# Nanobody design review: a Campylobacterota HPt domain-containing protein

The target was an HPt domain-containing protein from Campylobacterota.

Target sequence: MKKIIRETEAIAYEHLKAFGFPEEQITPLVDRAKKDLQANLTKLEILLHEDTISIDEINNVLHALKGLLFNLGNHALAEKLNEIRSHLESDVALKEISQILFDET

Starting nanobody, numbered sequentially like the target: QVQLQESGGGLVQPGGSLRLSCAASGSTVSKYNMGWYRQDPGKGRELVALIRPDGDTIYAGSVKGRFTISRDNAKNTVYLEMSSLKPEDTAVYYCNAHTGMPALGGPSFWGQGTQVTVSS

The two are predicted to dock like this:
Amino acid sequence: MKKIIRETEAIAYEHLKAFGFPEEQITPLVDRAKKDLQANLTKLEILLHEDTISIDEINNVLHALKGLLFNLGNHALAEKLNEIRSHLESDVALKEISQILFDET
Amino acid sequence: QVQLQESGGGLVQPGGSLRLSCAASGSTVSKYNMGWYRQDPGKGRELVALIRPDGDTIYAGSVKGRFTISRDNAKNTVYLEMSSLKPEDTAVYYCNAHTGMPALGGPSFWGQGTQVTVSS
């Protein structure tokens, strides 16, 4: 499992507790959110490895990821993704996405 | 530099299976993102499956559950096992080796392609 998903899971548990959710409701919400994060990360990884990339499709996936991360309390990463979206057509932005979301260890 | 040679294409009926091979020379496949791409006439090449240096794989949604990419480091070869083939899978299949992302212009190496035709 990606480091990003593990870190967001930990943040999300504390975020939802602080928001007042009962413990029995938190686990199913976090499990659903992890699946949504993984699905969007997979879609983004495919887009980044296409022979010809679509900036519009990448932007749409980043928007979805930002919203998921923000709602789960990972505001630092959500704001970082939003900053990257402001200059997405640059080579720098694309490398930054790959490093932040898919860089190995 | 790495040189790539595909093999294993052919004519197969719908529902059939094929195994494509990509033999590499000049460098080791484990250093690269190794991918299978396919191309319809008049269109660009689209990603079918990718295997990363760490062994993680990704698949296009249209082939997930039907195709499997694998790597044999000892033979310096990458495979694509294709099952439950459909007429829509008809294309020229290309093996690719790249670092980073292909669109950013880093080193990227292509084979010559192998034809897969799925027809009754």

All structures and shifts in binding described here were computed predictions, and none was checked by experiment.

## 1. D56->N + L104->A

D56->N + L104->A was predicted to leave affinity about the same, so the starting sequence remained the working design. In CDR2, D56 gave up a salt bridge with target K2, while in CDR3, alanine lost L104's packing against target D91, L94 and K95. Those contacts seemed dispensable here.

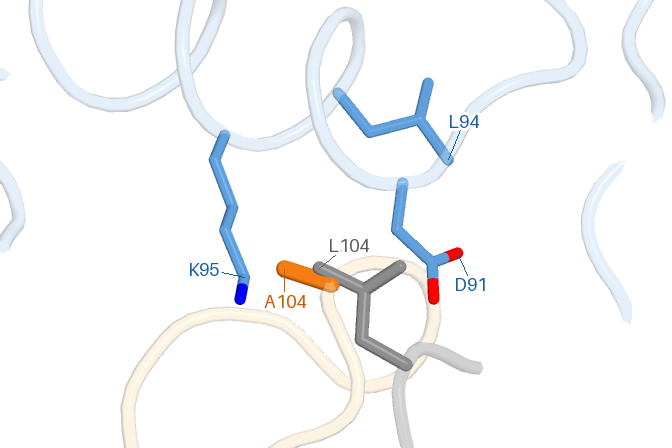
L104->A beside target D91, L94 and K95, with the old side chain gray, the new one orange and target residues blue. Dashes in these pictures mark polar contacts in a single prediction; some don't hold up in repeat predictions, and the text doesn't count them.

## 2. H98->A + T99->D

This CDR3 pair was predicted to destabilize the complex severely and was dropped. H98 had hydrogen-bonded to target H49, whereas T99 had no lasting contact. The candidate could not be placed reliably on the target, and either the lost bond or the added negative charge may have been responsible.

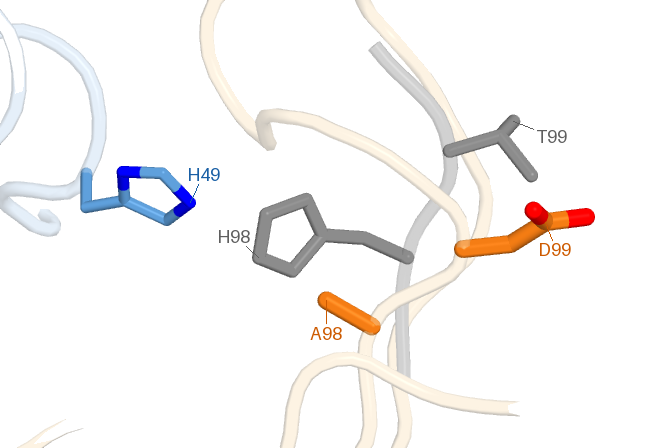
H98->A + T99->D with target H49.

## 3. Y59->V + G100->Y

With Y59->V + G100->Y, the modelled interaction got weaker, and neither was kept. CDR2 position 59 only grazed target I46 before and after. In CDR3, G100 had brushed target H49, but tyrosine found no steady partner. The loop may have needed glycine's small size or backbone freedom.

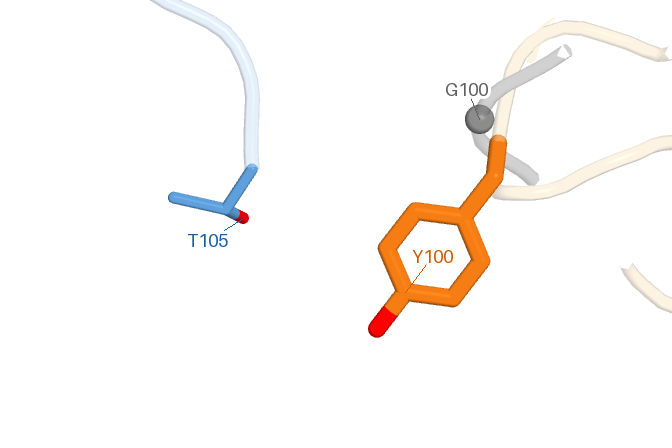
G100->Y with target T105.

## 4. Y59->V

Alone, Y59->V made little difference to predicted affinity and was not adopted. Both side chains sat at the fringe of target I46. This pointed to G100->Y as the likely liability in the previous candidate.

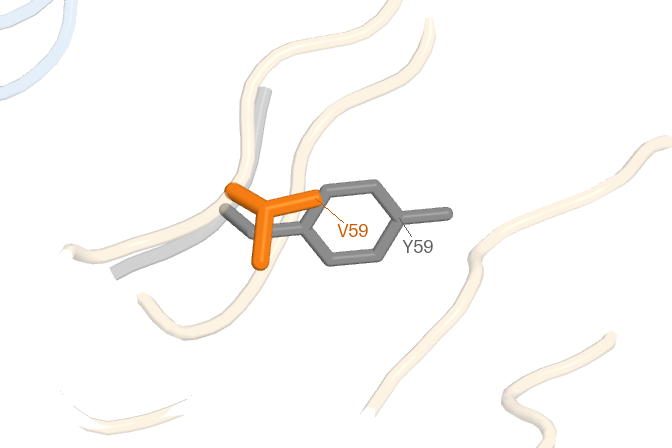
Y59->V, with no target residue near enough to draw.

## 5. M101->F

M101->F was expected to enhance affinity and entered the working design. The CDR3 methionine had rested against target L48, L94 and K95. Phenylalanine kept L48 and exchanged the others for target H49, S98 and F102, while binder L104 lost contact with target D91. A rigid aromatic ring plausibly suited this patch of leucine and ring-bearing side chains better than a flexible chain.

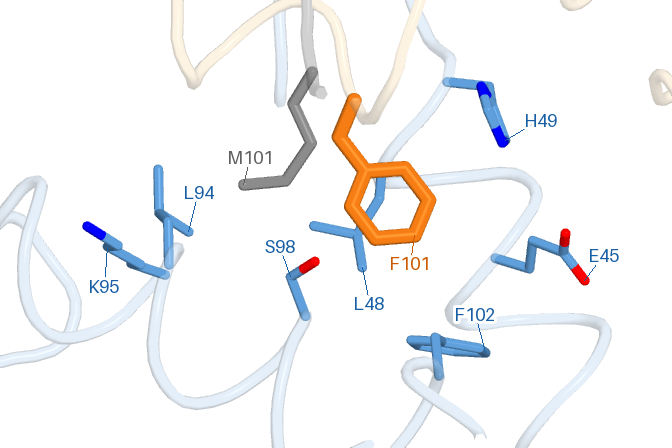
M101->F among target E45, L48, H49, L94, K95, S98 and F102.

## 6. L50->F

The L50->F candidate was predicted to bind far more weakly and was discarded. Leucine in CDR2 had lain against target H49; with phenylalanine, no dependable binding arrangement emerged. The space there was probably too tight for a ring.

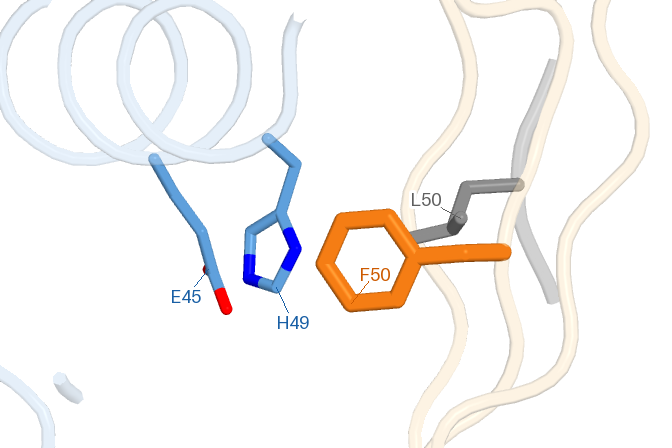
L50->F near target E45 and H49.

## 7. F101->R

F101->R was expected to reduce affinity, so phenylalanine stayed. Arginine still lay against target L48 and H49, adding a hydrogen bond to H49 and a salt bridge with target E104; binder N33 also reached H49. These gains apparently failed to repay the lost packing against target S98 and F102.

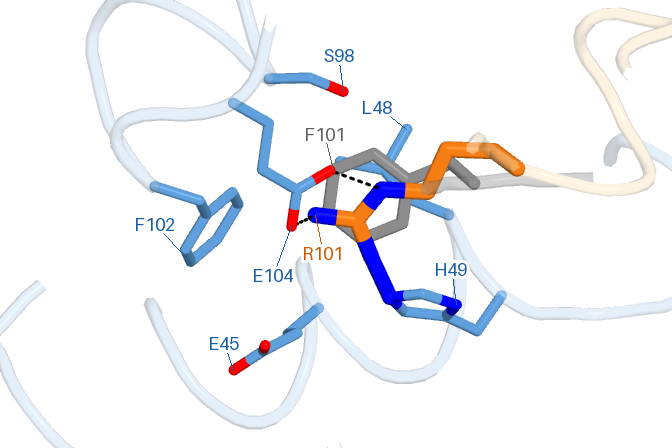
F101->R with target E45, L48, H49, S98, F102 and E104.

## 8. F101->I + P102->R

Together, F101->I + P102->R left modelled binding roughly level and were not retained. Isoleucine traded target F102 for L94. Arginine preserved proline's contact with target H49 and added a backbone-to-backbone hydrogen bond with target L48 and a salt bridge with D51. Binder L47 and L104 picked up target H49 and D91, respectively. A gain at binder position 102 may have offset a loss at 101.

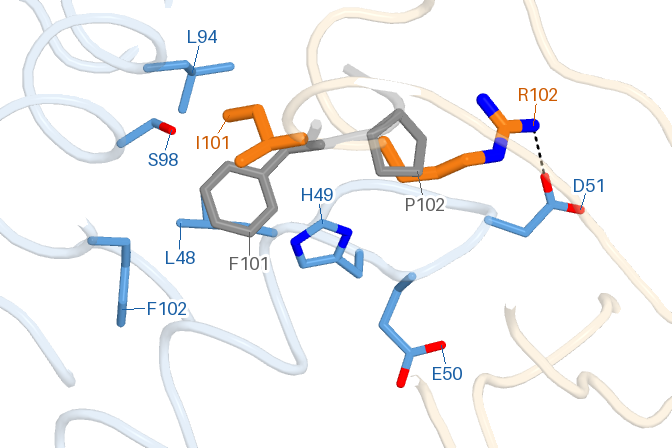
F101->I + P102->R amid target L48, H49, D51, L94, S98 and F102.

## 9. P102->K

P102->K was predicted to stabilize the complex and was carried forward. Lysine kept the contact with target H49, lay against and salt-bridged target D51, and formed a main-chain hydrogen bond with target L48. Binder A103 also gained packing and a backbone bond with L48, and F101 reached target E45. Proline lacks an amide hydrogen, so replacing it likely helped the backbones pair while bringing a complementary charge.

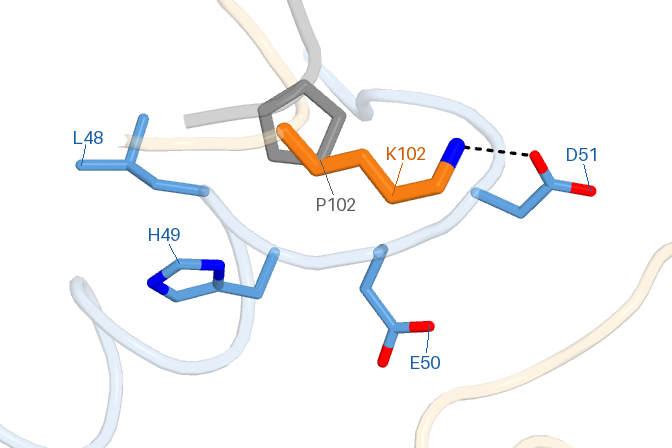
P102->K alongside target L48, H49, E50 and D51.

## 10. Y59->F

Predicted affinity hardly moved with Y59->F, and tyrosine was kept. The ring stayed marginal to target I46, although binder F101 lost its contact with target E45. Neither that contact nor the hydroxyl appeared important.

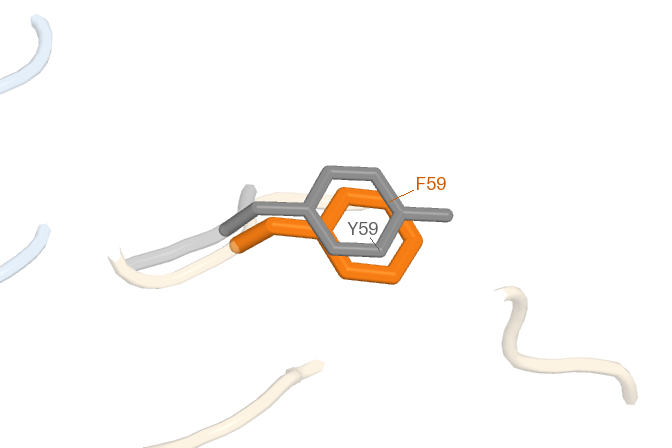
Y59->F, with no target residue within drawing range.

## 11. R52->F

R52->F was expected to reduce affinity sharply and was rejected. The CDR2 arginine had formed a salt bridge with target E45. Phenylalanine instead leaned against target E45 and H49, and binder F101 lost touch with E45. Covering a carboxylate while removing its positive partner probably explained the cost.

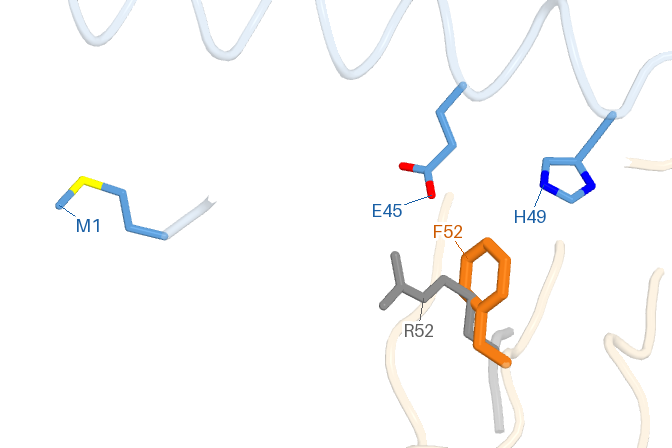
R52->F near target M1, E45 and H49.

## 12. L104->Y

The modelled interaction weakened with L104->Y, so leucine remained. Tyrosine maintained the packing against target L94 and K95 and added both contact and a hydrogen bond with target S98. These contacts did not explain the decline.

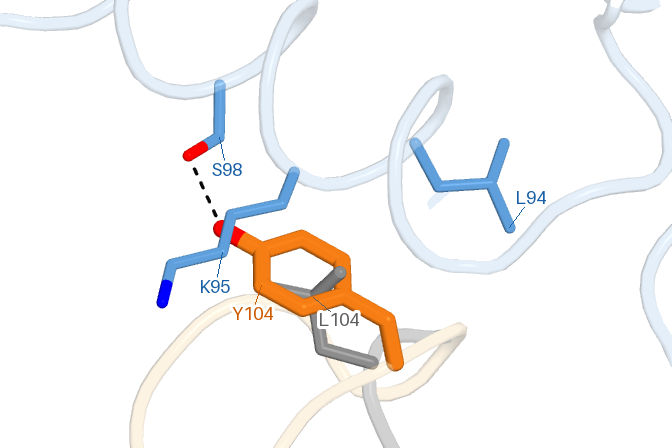
L104->Y against target L94, K95 and S98.

## 13. R52->K + T99->K

R52->K + T99->K was predicted to bind about as tightly as the working design, which stayed unchanged. K52 preserved the salt bridge with target E45, and binder position 99 still had no stable partner. Lysine seemed an adequate substitute for arginine.

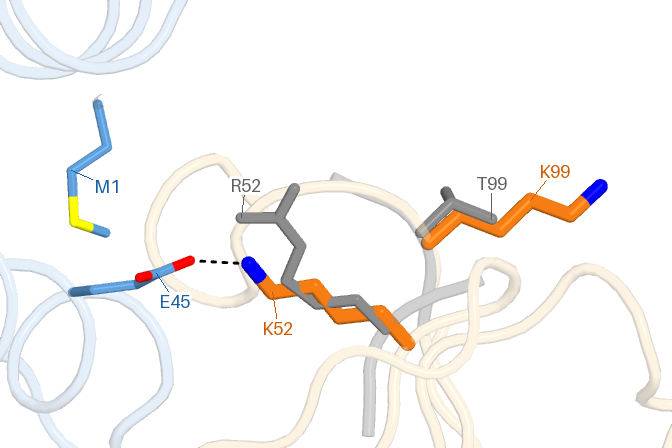
R52->K + T99->K with target M1 and E45.

## 14. H98->K

H98->K was predicted to destabilize the complex and was set aside. Histidine had both nestled against target H49 and hydrogen-bonded to it; lysine held no steady contact. Binder N33 gained contact with H49, while framework Y37 lost target E50. A flexible amine apparently could not reproduce the fit of the compact polar ring.

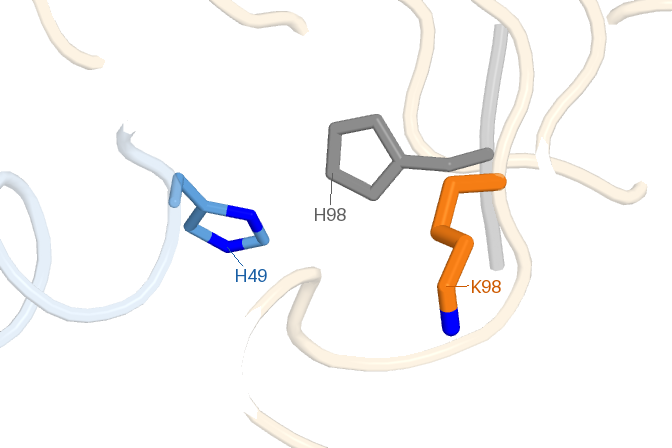
H98->K beside target H49.

## 15. R52->K + I58->L

The R52->K + I58->L candidate was predicted to bind more tightly and became the working design. K52 retained the salt bridge with target E45, though it sat near the like charge of target K2. In CDR2, I58 had touched target E45 and I46, whereas leucine touched only E45. The contacts offered no clear reason for the gain. Candidate 13 hinted that leucine contributed, but neither change was tested alone.

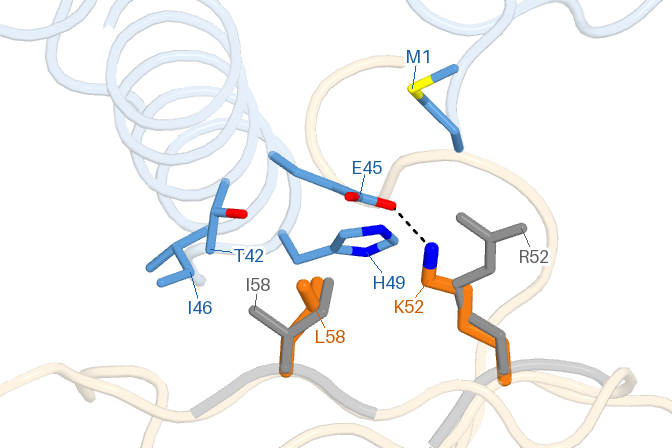
R52->K + I58->L with target M1, T42, E45, I46 and H49.

## 16. L58->E + Y59->E

The modelled interaction became much weaker with L58->E + Y59->E, and both were dropped. E58 replaced leucine's packing against target E45 with a neighbouring negative charge. E59 remained peripheral to target I46, and framework Y37 lost target D51. Repulsion from E45 was the likeliest cause, although the two changes were not separated.

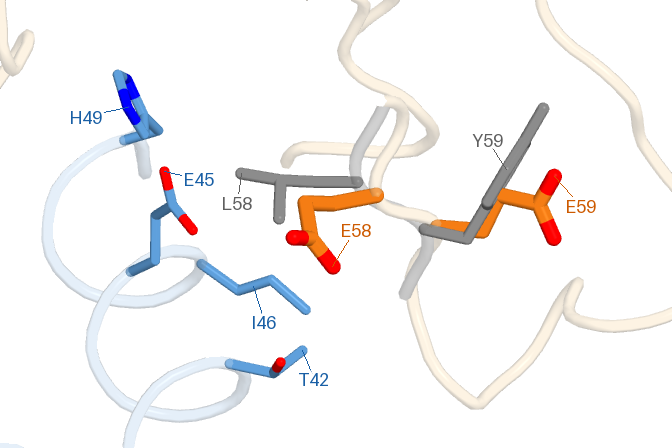
L58->E + Y59->E near target T42, E45, I46 and H49.

## 17. L104->P

L104->P was expected to reduce affinity and was not taken up. Proline met target L94 and K95 just as leucine had, leaving the result unexplained by contacts. Its constrained backbone may have strained CDR3.

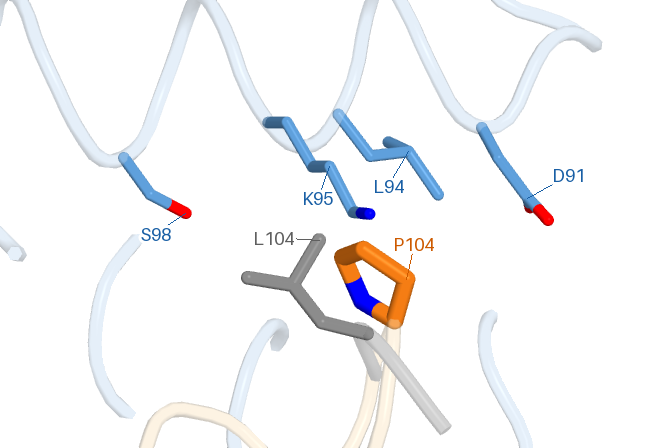
L104->P with target D91, L94, K95 and S98.

## 18. F101->V

Weaker binding was predicted for F101->V, so the ring was retained. Of phenylalanine's target partners, E45, L48, H49, S98 and F102, valine reached only L48. Binder K102 also lost its backbone bond with target L48 and its packing against D51, although binder L47 and L104 gained target H49 and D91, respectively. Valine probably underfilled the patch and unsettled the adjoining loop.

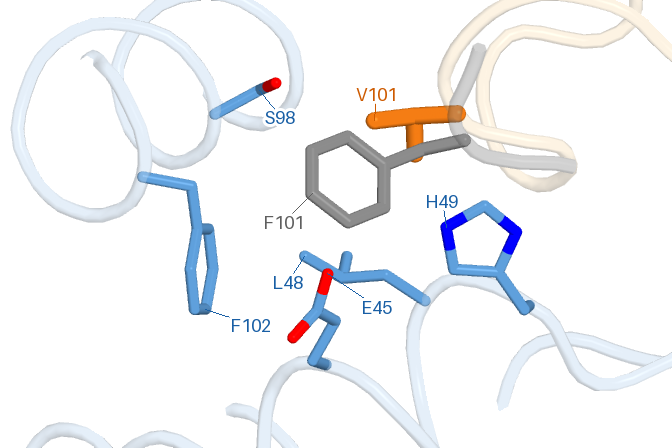
F101->V among target E45, L48, H49, S98 and F102.

## 19. L50->I + L58->P

L50->I + L58->P was predicted to destabilize the complex and was discarded. I50 still met target H49, and P58 still met target E45. Framework L47 gained packing against target H49 and E50, but binder D56 now sat near the similarly charged E45. That repulsion, or an altered CDR2 shape, may have mattered; neither change could be singled out.

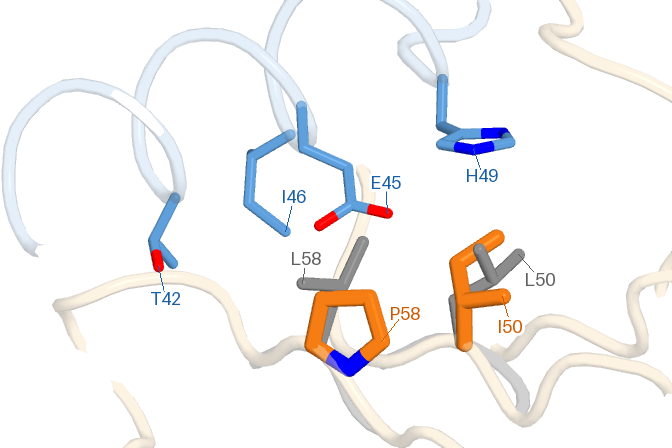
L50->I + L58->P beside target T42, E45, I46 and H49.

## The resulting design and what the target favored

The best design carried R52->K + I58->L + M101->F + P102->K. It was predicted to bind far more tightly than the starting nanobody, with a confidently modelled interface.

Final sequence: QVQLQESGGGLVQPGGSLRLSCAASGSTVSKYNMGWYRQDPGKGRELVALIKPDGDTLYAGSVKGRFTISRDNAKNTVYLEMSSLKPEDTAVYYCNAHTGFKALGGPSFWGQGTQVTVSS

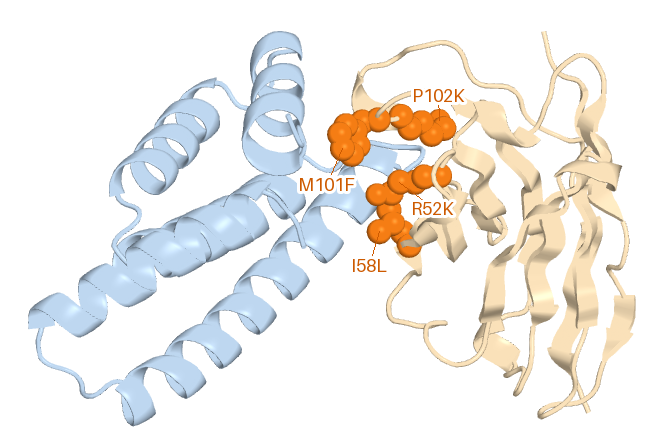
The whole final complex, with the target pale blue, the binder pale orange and side chains that differ from the start as orange spheres.

The predictions favored a binder that surrounded target H49 and paired the nearby acids with positive charges. In CDR3, that meant histidine at 98, phenylalanine at 101 to span target L48, H49, S98 and F102, and lysine at 102 to meet target D51 while its backbone bonded to L48. In CDR2, they favored leucine at 50, arginine or lysine at 52 opposite target E45, and leucine at 58 in combination with K52. Framework Y37, R45, L47 and W110 together contacted target I46 and H49 through D51, but were never varied.

The predictions argued against a bulky ring at binder position 50, losing the positive charge at 52, acidic residues near target E45, and replacing H98. They also disfavored valine or arginine at 101, tyrosine or proline at 104, and probably tyrosine at 100. Position 59 tolerated valine and phenylalanine. Extra contacts alone did not ensure stronger predicted binding; side-chain fit and complementary charge appeared to matter more.